# Fitting a nanobody to a DUF3006 protein

The surface this nanobody covers is made mostly of β-strands, where acidic side chains sit among valines and leucines, bordered by loops and a bit of helix. It belongs to a DUF3006 domain-containing protein from Halobacteria. Every structure and binding outcome here comes from computational prediction, not measurement.

Target sequence: MIDDGTYTAVLDRFEDDLAVLLVEGEEDLVGELVVEREELPEDGQHVDAVVTVVVEDGELDDVWYEEAETDERKESVQSRFDRLSERPPSDDDEEV

Starting nanobody: QVQLVETGGGLVQPGGSLRLSCTASGFTVSDAAMNWVRQAPGKGLEWLSGIAFRRDRTYYADSVKGRFTISRDNAKNTLYLQMNSLQPDDTAVYFCAKPKSTIIVIFGDIGNLDYWGQGTQVTVSS

Predicted complex (target, then binder):
Amino acid sequence: MIDDGTYTAVLDRFEDDLAVLLVEGEEDLVGELVVEREELPEDGQHVDAVVTVVVEDGELDDVWYEEAETDERKESVQSRFDRLSERPPSDDDEEV
Amino acid sequence: QVQLVETGGGLVQPGGSLRLSCTASGFTVSDAAMNWVRQAPGKGLEWLSGIAFRRDRTYYADSVKGRFTISRDNAKNTLYLQMNSLQPDDTAVYFCAKPKSTIIVIFGDIGNLDYWGQGTQVTVSS
């Protein structure tokens, strides 16, 4: 039985009516959560949404959308992507 | 009615290799987080490896990382464990297992595994 407690998860993708979230540990991904997308908070029904998951007696007890953490991670990824896009101007558009 | 049947165990010399198979029925093997677990003589259950729902993201216990490889063949509805560089302390009964629900799975935690096969014996003789 999975331990009671709280877990951080990030919505990875949708599969039909299901949402697949990746469960994070201290340093690595440690698991996954597969739920009907409507079981998630409406604000958290998008790719890259960060949620807190509460487990009790081996079952999902509650899910909270973490808006601030989601926004922070989104900004960090965009910043890294923008820096990589500014690497050699030989991107497809320049046809070098 | 979920069923899991392991095959491919046997006697192997140290340094040898074996591939275990777990044939699933009553569900599609890609629609579950699938796991391998073993029990050595006189010991408790040890989680070895897992493979994620519908994608090939894989997880390994440190004791087998680099030597064992989990995979699946959706056309045959079969999960595999390729075991290389086997040693005497790999001697155990090997099980495939899955949770009854895919609500949440923590790889490395056998407490959320509800369906188990009968197991297949692997013996590594020194």

Residues are numbered sequentially along each chain, not by an antibody scheme. The nanobody's CDR2 loop meets the target around Arg13 and Glu15, while CDR3 pairs backbone to backbone with the target strand from Val30 to Val34. Each variant edits the parent, meaning the best nanobody so far, and is compared with it.

## 1. What does leucine in place of Tyr59 do?

It is predicted to diminish binding. In the parent, this CDR2 tyrosine rests against the target's Val30. The variant has no reliably modelled position on the target, so we can only infer that leucine, though hydrophobic, lacks the ring's reach.

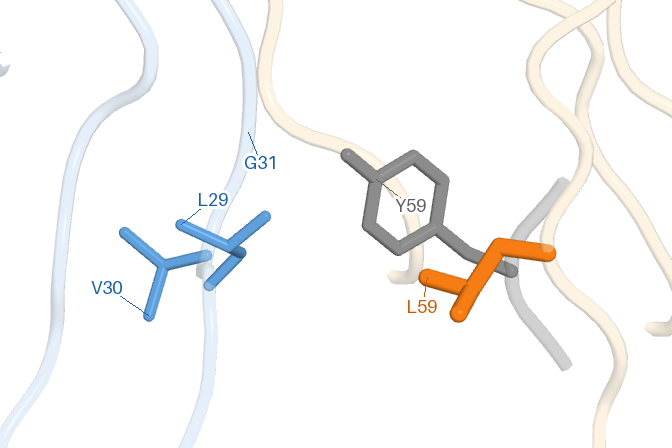
Leucine (new, orange) in place of Tyr59 (old, gray), with target Leu29, Val30 and Gly31 (blue). Only one of the repeated predictions is pictured each time, with dashes for its possible hydrogen bonds; the text counts only contacts that most of the models share.

## 2. How does tyrosine in place of Phe53 fare?

Computed binding goes down. Phe53 in CDR2 lies against target Glu15, Val20 and Val34, and its backbone hydrogen-bonds to Arg13 and Glu32. The variant's placement is uncertain, but the added hydroxyl may be hard to accommodate beside the valines.

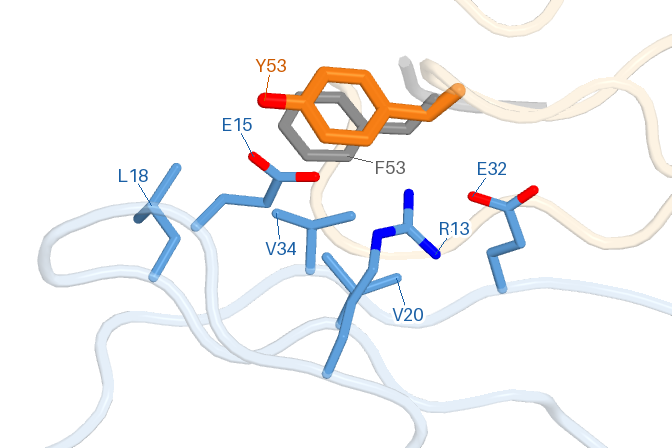
Tyrosine in place of Phe53, with target Glu15, Val20 and Val34.

## 3. What about histidine in place of Val105 and tryptophan in place of Asp109?

The pair is computed to be unfavorable. In CDR3, Val105 makes a backbone hydrogen bond with target Glu32, while Asp109 only grazes the target's N-terminus. No dependable complex emerges, and either larger side chain could be responsible.

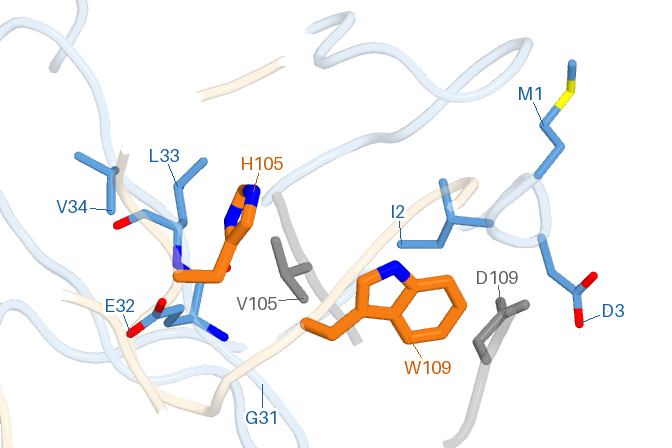
Histidine in place of Val105 and tryptophan in place of Asp109, laid onto the parent's pose, with target Met1 to Asp3 and Gly31 to Val34.

## 4. What happens with glycine in place of Arg54?

The variant is predicted to bind more weakly, with no clear docking arrangement. Arg54 in CDR2 forms salt bridges with target Glu15 and Asp16. Glycine offers these acids no charge and may also loosen the loop.

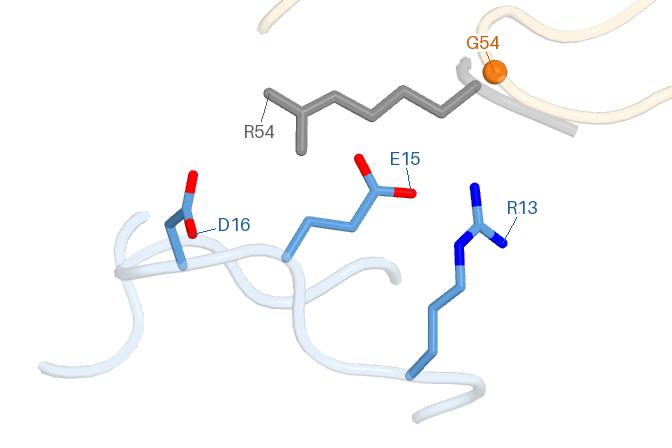
Glycine in place of Arg54, with target Arg13, Glu15 and Asp16.

## 5. How do aspartate in place of Ala52 and tyrosine in place of Gly111 fare?

Together they are predicted to diminish binding. Ala52 in CDR2 just brushes target Glu32, and Gly111 in CDR3 hydrogen-bonds to the backbone of target Met1. Aspartate might repel Glu32, or tyrosine might strain the loop, but the complex is too uncertain to tell.

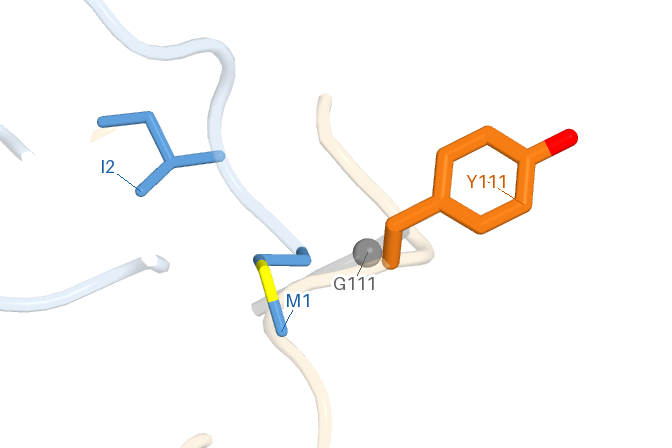
Tyrosine in place of Gly111, laid onto the parent's pose, with target Met1 and Ile2.

## 6. What does arginine in place of Ile103 do?

It is predicted to boost binding greatly. Isoleucine at this CDR3 position contributes a backbone hydrogen bond with target Val34. Arginine keeps it and adds a salt bridge to Glu39 on the target's helix, which probably explains the gain: a long, positive side chain reaches an acid that isoleucine cannot pair with.

Elsewhere, the nanobody's Asn112 gains a hydrogen bond to target Met1, and its Phe53 loses contact with target Glu15. This variant becomes the parent.

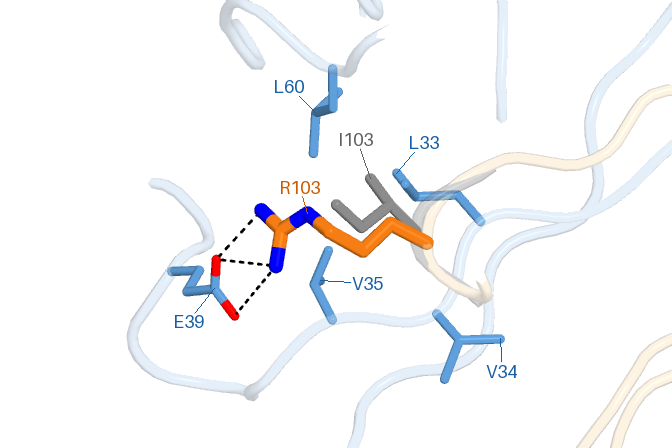
Arginine in place of Ile103, with target Val34, Val35 and Glu39.

## 7. What comes of glycine in place of Arg57?

Computed binding goes down sharply. Arg57 leans on target Leu22, whereas glycine makes no lasting contact. Its CDR2 neighbors also slip, Phe53 from target Arg13 and Val20, and Arg54 from its packing against Glu15. A large side chain here may help seat the whole loop.

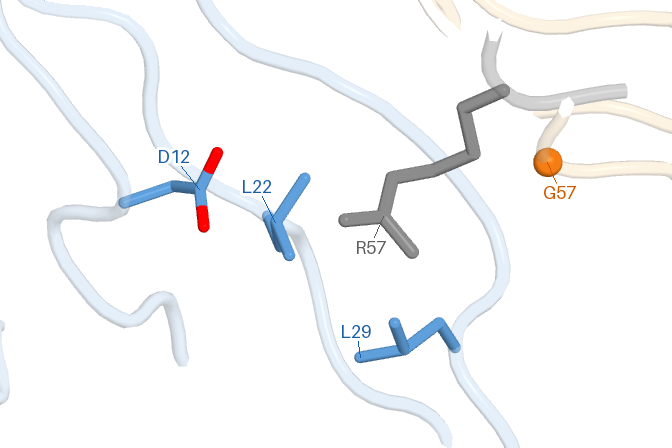
Glycine in place of Arg57, with target Asp12, Leu22 and Leu29.

## 8. How does isoleucine in place of Phe107 fare?

This edit is computed to be highly unfavorable. Phe107 in CDR3 pairs its backbone with target Val30 and covers Gly31 and Glu32. The variant cannot be placed reliably. Glycine leaves a strand's backbone exposed, and a flat ring plausibly covers it better than a branched chain.

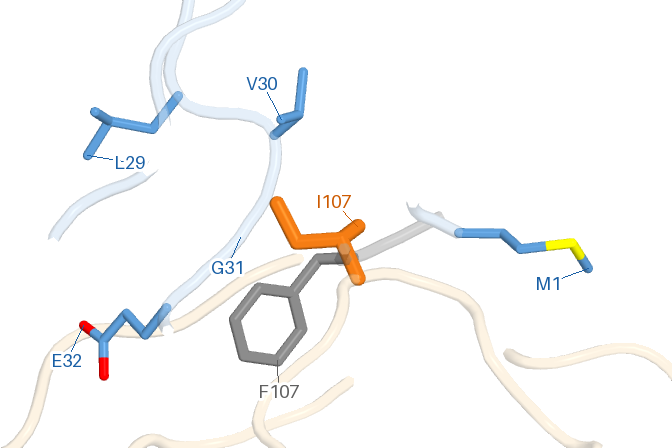
Isoleucine in place of Phe107, with target Val30, Gly31 and Glu32.

## 9. What about serine in place of Ala52?

The variant is predicted to bind much more weakly. Where alanine hardly reaches the target, serine hydrogen-bonds to its Arg13 and Glu32. However, the nanobody's Arg54 loses its salt bridge to target Glu15, and its Arg57 comes near the like-charged Arg13. The new bonds may cost CDR2 its overall fit.

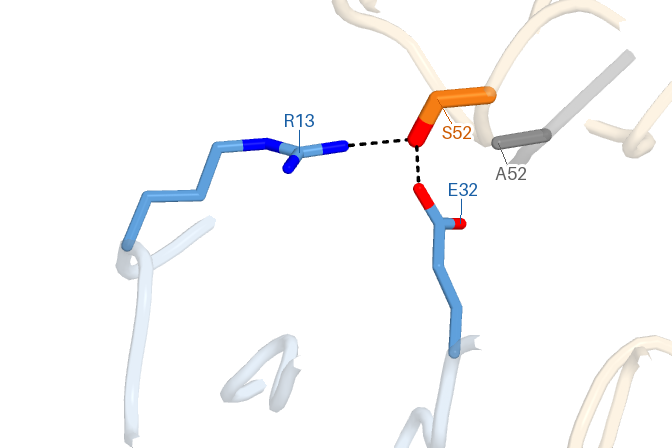
Serine in place of Ala52, with target Arg13 and Glu32.

## 10. What does phenylalanine in place of Ile106 do?

It is predicted to diminish binding greatly. Both side chains sit against target Ile2, Tyr7, Val23 and Val30. Although the nanobody's Tyr59 gains a hydrogen bond to target Glu32, its Phe53 and Asn112 lose hydrogen bonds to Glu32 and Met1, respectively. The bulkier ring in CDR3 may shift the rest of the interface.

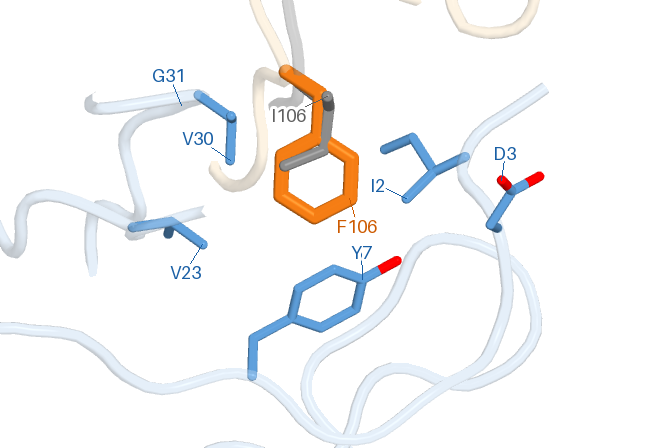
Phenylalanine in place of Ile106, with target Ile2, Tyr7, Val23 and Val30.

## 11. What happens with glycine in place of Arg54 and leucine in place of Arg103?

Computed binding goes far down, and the modelled complex becomes unreliable. The parent's arginines pair with target Glu15 and Asp16 from CDR2, and with Glu39 from CDR3. Neither replacement can form a salt bridge, so both edits probably contribute.

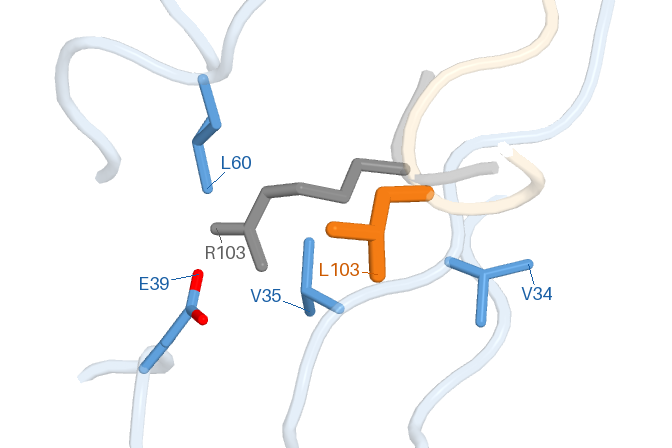
Leucine in place of Arg103, with target Val34 and Glu39.

## 12. How does lysine in place of Arg54 fare?

This variant is predicted to bind more weakly. Lysine still touches target Glu15 but forms no salt bridge with it or Asp16. Positive charge alone seems insufficient, perhaps because arginine's longer reach and broad guanidinium group suit the spacing of these acids.

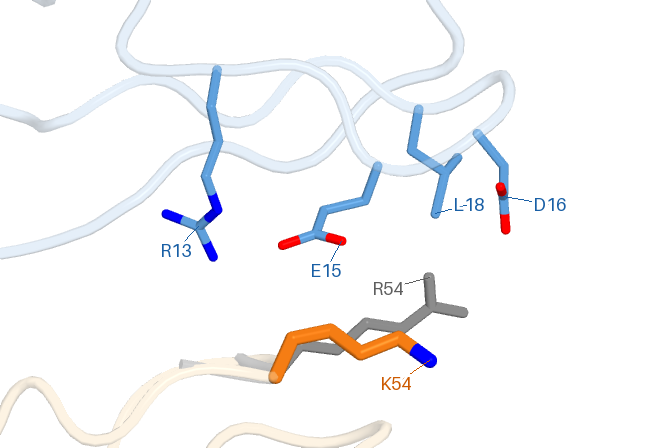
Lysine in place of Arg54, with target Glu15 and Asp16.

## 13. What comes of valine in place of Phe107?

The edit is computed to be strongly unfavorable, leaving no trustworthy docking arrangement. Valine is smaller than the isoleucine tried earlier and presumably also fails to replace the ring over target Gly31 and Glu32.

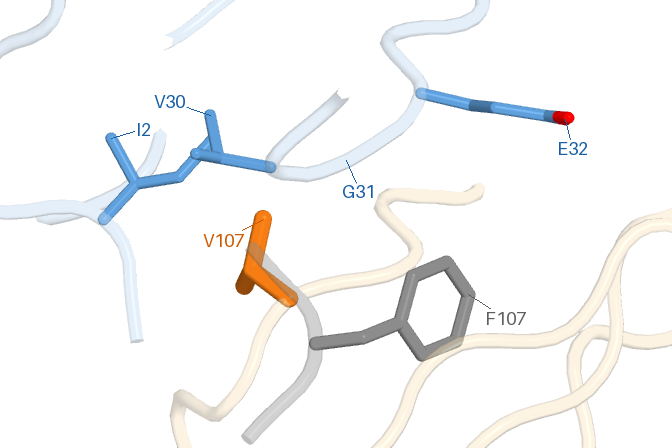
Valine in place of Phe107, with target Val30, Gly31 and Glu32.

## 14. What about tyrosine in place of Arg57 and isoleucine in place of Thr102?

Computed binding goes up. Tyr57 keeps the contact with target Leu22 and also lies against Asp12 and hydrogen-bonds to it, a good use of a ring with a polar tip. In CDR3, Ile102 settles onto the hydrophobic target Val34, which threonine only skims.

The nanobody's Ile104 also gains contact with target Leu60, while Arg54 and Phe107 lose some packing. Neither edit is tested alone, so the credit cannot be divided. Both carry forward in the new parent.

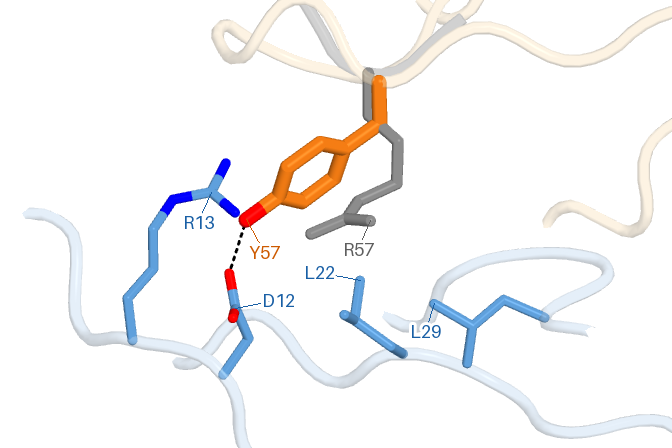
Tyrosine in place of Arg57, with target Asp12 and Leu22.

## 15. What does serine in place of Phe107 do?

It is predicted to diminish binding severely. The parent's ring covers target Gly31 beside a backbone bond to Val30, whereas the variant has no well-defined placement. Serine can make backbone bonds too, so the missing aromatic surface is the likelier cause.

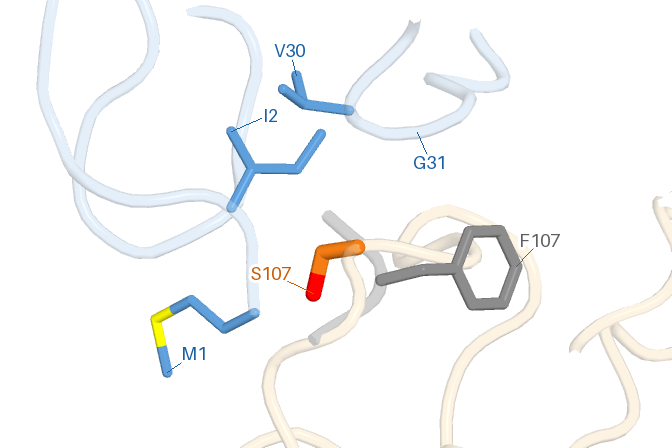
Serine in place of Phe107, with target Val30 and Gly31.

## 16. How does isoleucine in place of Val105 fare?

The variant is predicted to bind far more weakly. This CDR3 position keeps its backbone hydrogen bond with target Glu32, and the nanobody's Arg54 even gains a salt bridge to target Asp16. The contacts do not explain the drop.

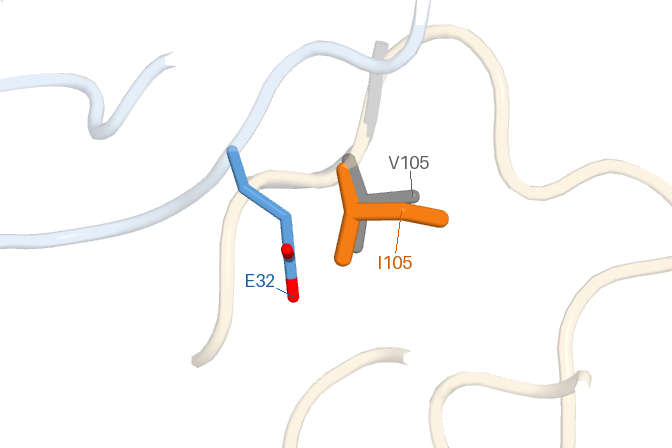
Isoleucine in place of Val105, with target Glu32.

## 17. What happens with glycine in place of Ala52?

The variant is predicted to bind more tightly and becomes the parent. Glycine, like alanine, scarcely meets target Glu32, but the nanobody's Tyr59 now hydrogen-bonds to that acid. Removing a methyl group may give CDR2 the room or flexibility to settle, consistent with the larger serine faring poorly.

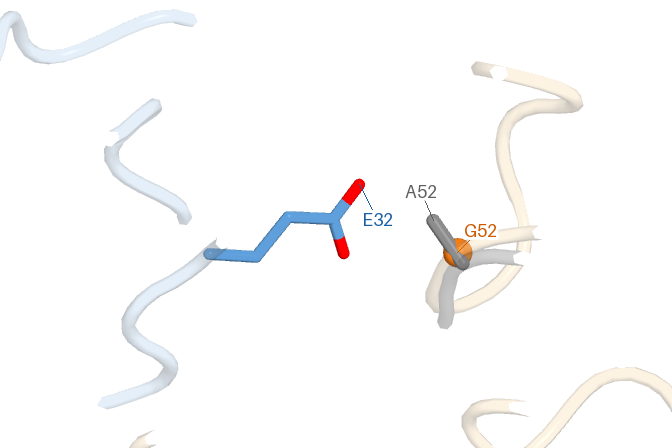
Glycine in place of Ala52, with target Glu32.

## 18. What comes of tryptophan in place of Tyr59 and threonine in place of Phe107?

The pair is computed to be very unfavorable. Tryptophan trades tyrosine's hydrogen bond to target Glu32 for one to the Leu29 backbone, and spreads over Val30 to Glu32. Threonine keeps the backbone bond to target Val30 and rests on that residue, losing the ring's contacts with Gly31 and Glu32. Earlier variants make losing Phe107 a likely cause, though tryptophan may contribute.

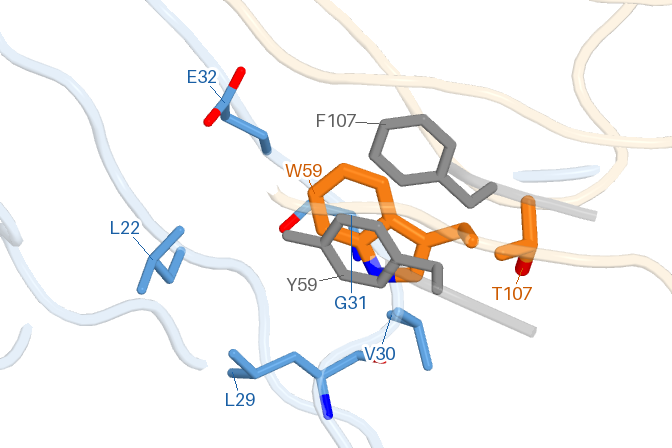
Tryptophan in place of Tyr59 and threonine in place of Phe107, with target Leu29 to Glu32.

## 19. How do glutamine in place of Ile104 and valine in place of Asn112 fare?

Computed binding goes down steeply with these CDR3 edits. Ile104 nestles among target Ile2, Leu33, Glu59 and Leu60, a largely hydrophobic patch where polar glutamine makes only glancing contact. Valine touches target Gly58 but loses asparagine's hydrogen bond to the Met1 backbone. Either loss could matter.

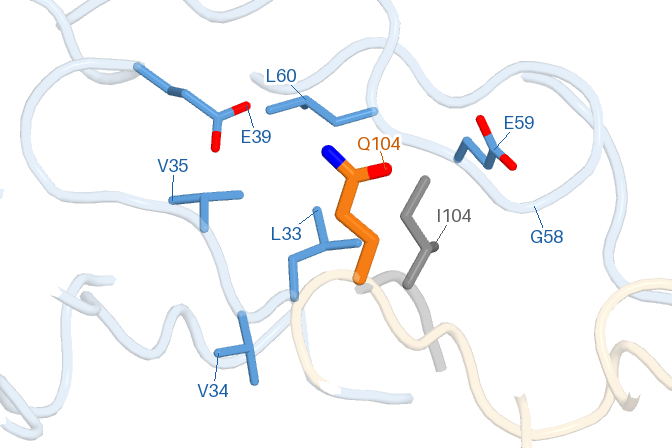
Glutamine in place of Ile104, with target Leu33, Glu59 and Leu60.

## What does this target want from a binder?

The best design overall is variant 17, which carries Gly52, Tyr57, Ile102 and Arg103. It is predicted to bind far more tightly than the starting nanobody, and its interface is modelled with confidence.

Its sequence: QVQLVETGGGLVQPGGSLRLSCTASGFTVSDAAMNWVRQAPGKGLEWLSGIGFRRDYTYYADSVKGRFTISRDNAKNTLYLQMNSLQPDDTAVYFCAKPKSIRIVIFGDIGNLDYWGQGTQVTVSS

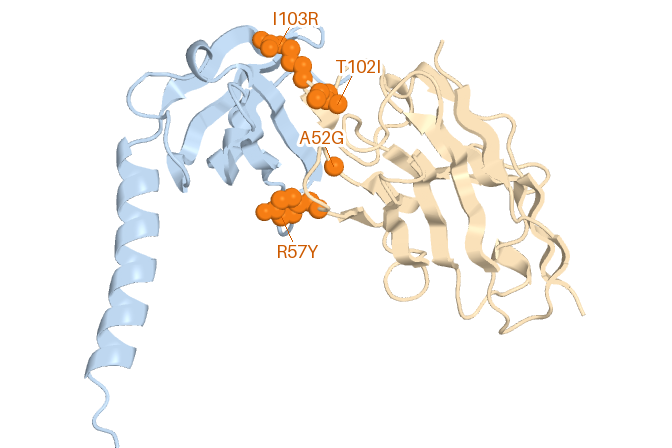
The final complex, with the target pale blue, the nanobody pale orange and side chains that differ from the start as orange spheres.

In CDR3, the predictions favor backbone pairing from positions 103, 105 and 107 to target Val34, Glu32 and Val30. The preferred side chains are arginine at 103 to reach target Glu39, valine at 105, and phenylalanine at 107 to cover target Gly31. Isoleucines at 102, 104 and 106 meet the surrounding hydrophobic surface, though the evidence for 102 and 104 comes from paired edits.

In CDR2, they favor glycine at 52, phenylalanine at 53 and arginine at 54 facing target Glu15 and Asp16. Tyrosines at 57 and 59 combine packing with hydrogen bonds to target acids, although Tyr57 is only tested alongside Ile102.

The predictions argue against giving up the salt-bridging arginines, stripping the side chain from 57 or replacing the ring at 107. They also disfavor extra bulk at 52, 53, 105 and 106, where even conservative edits lower computed binding.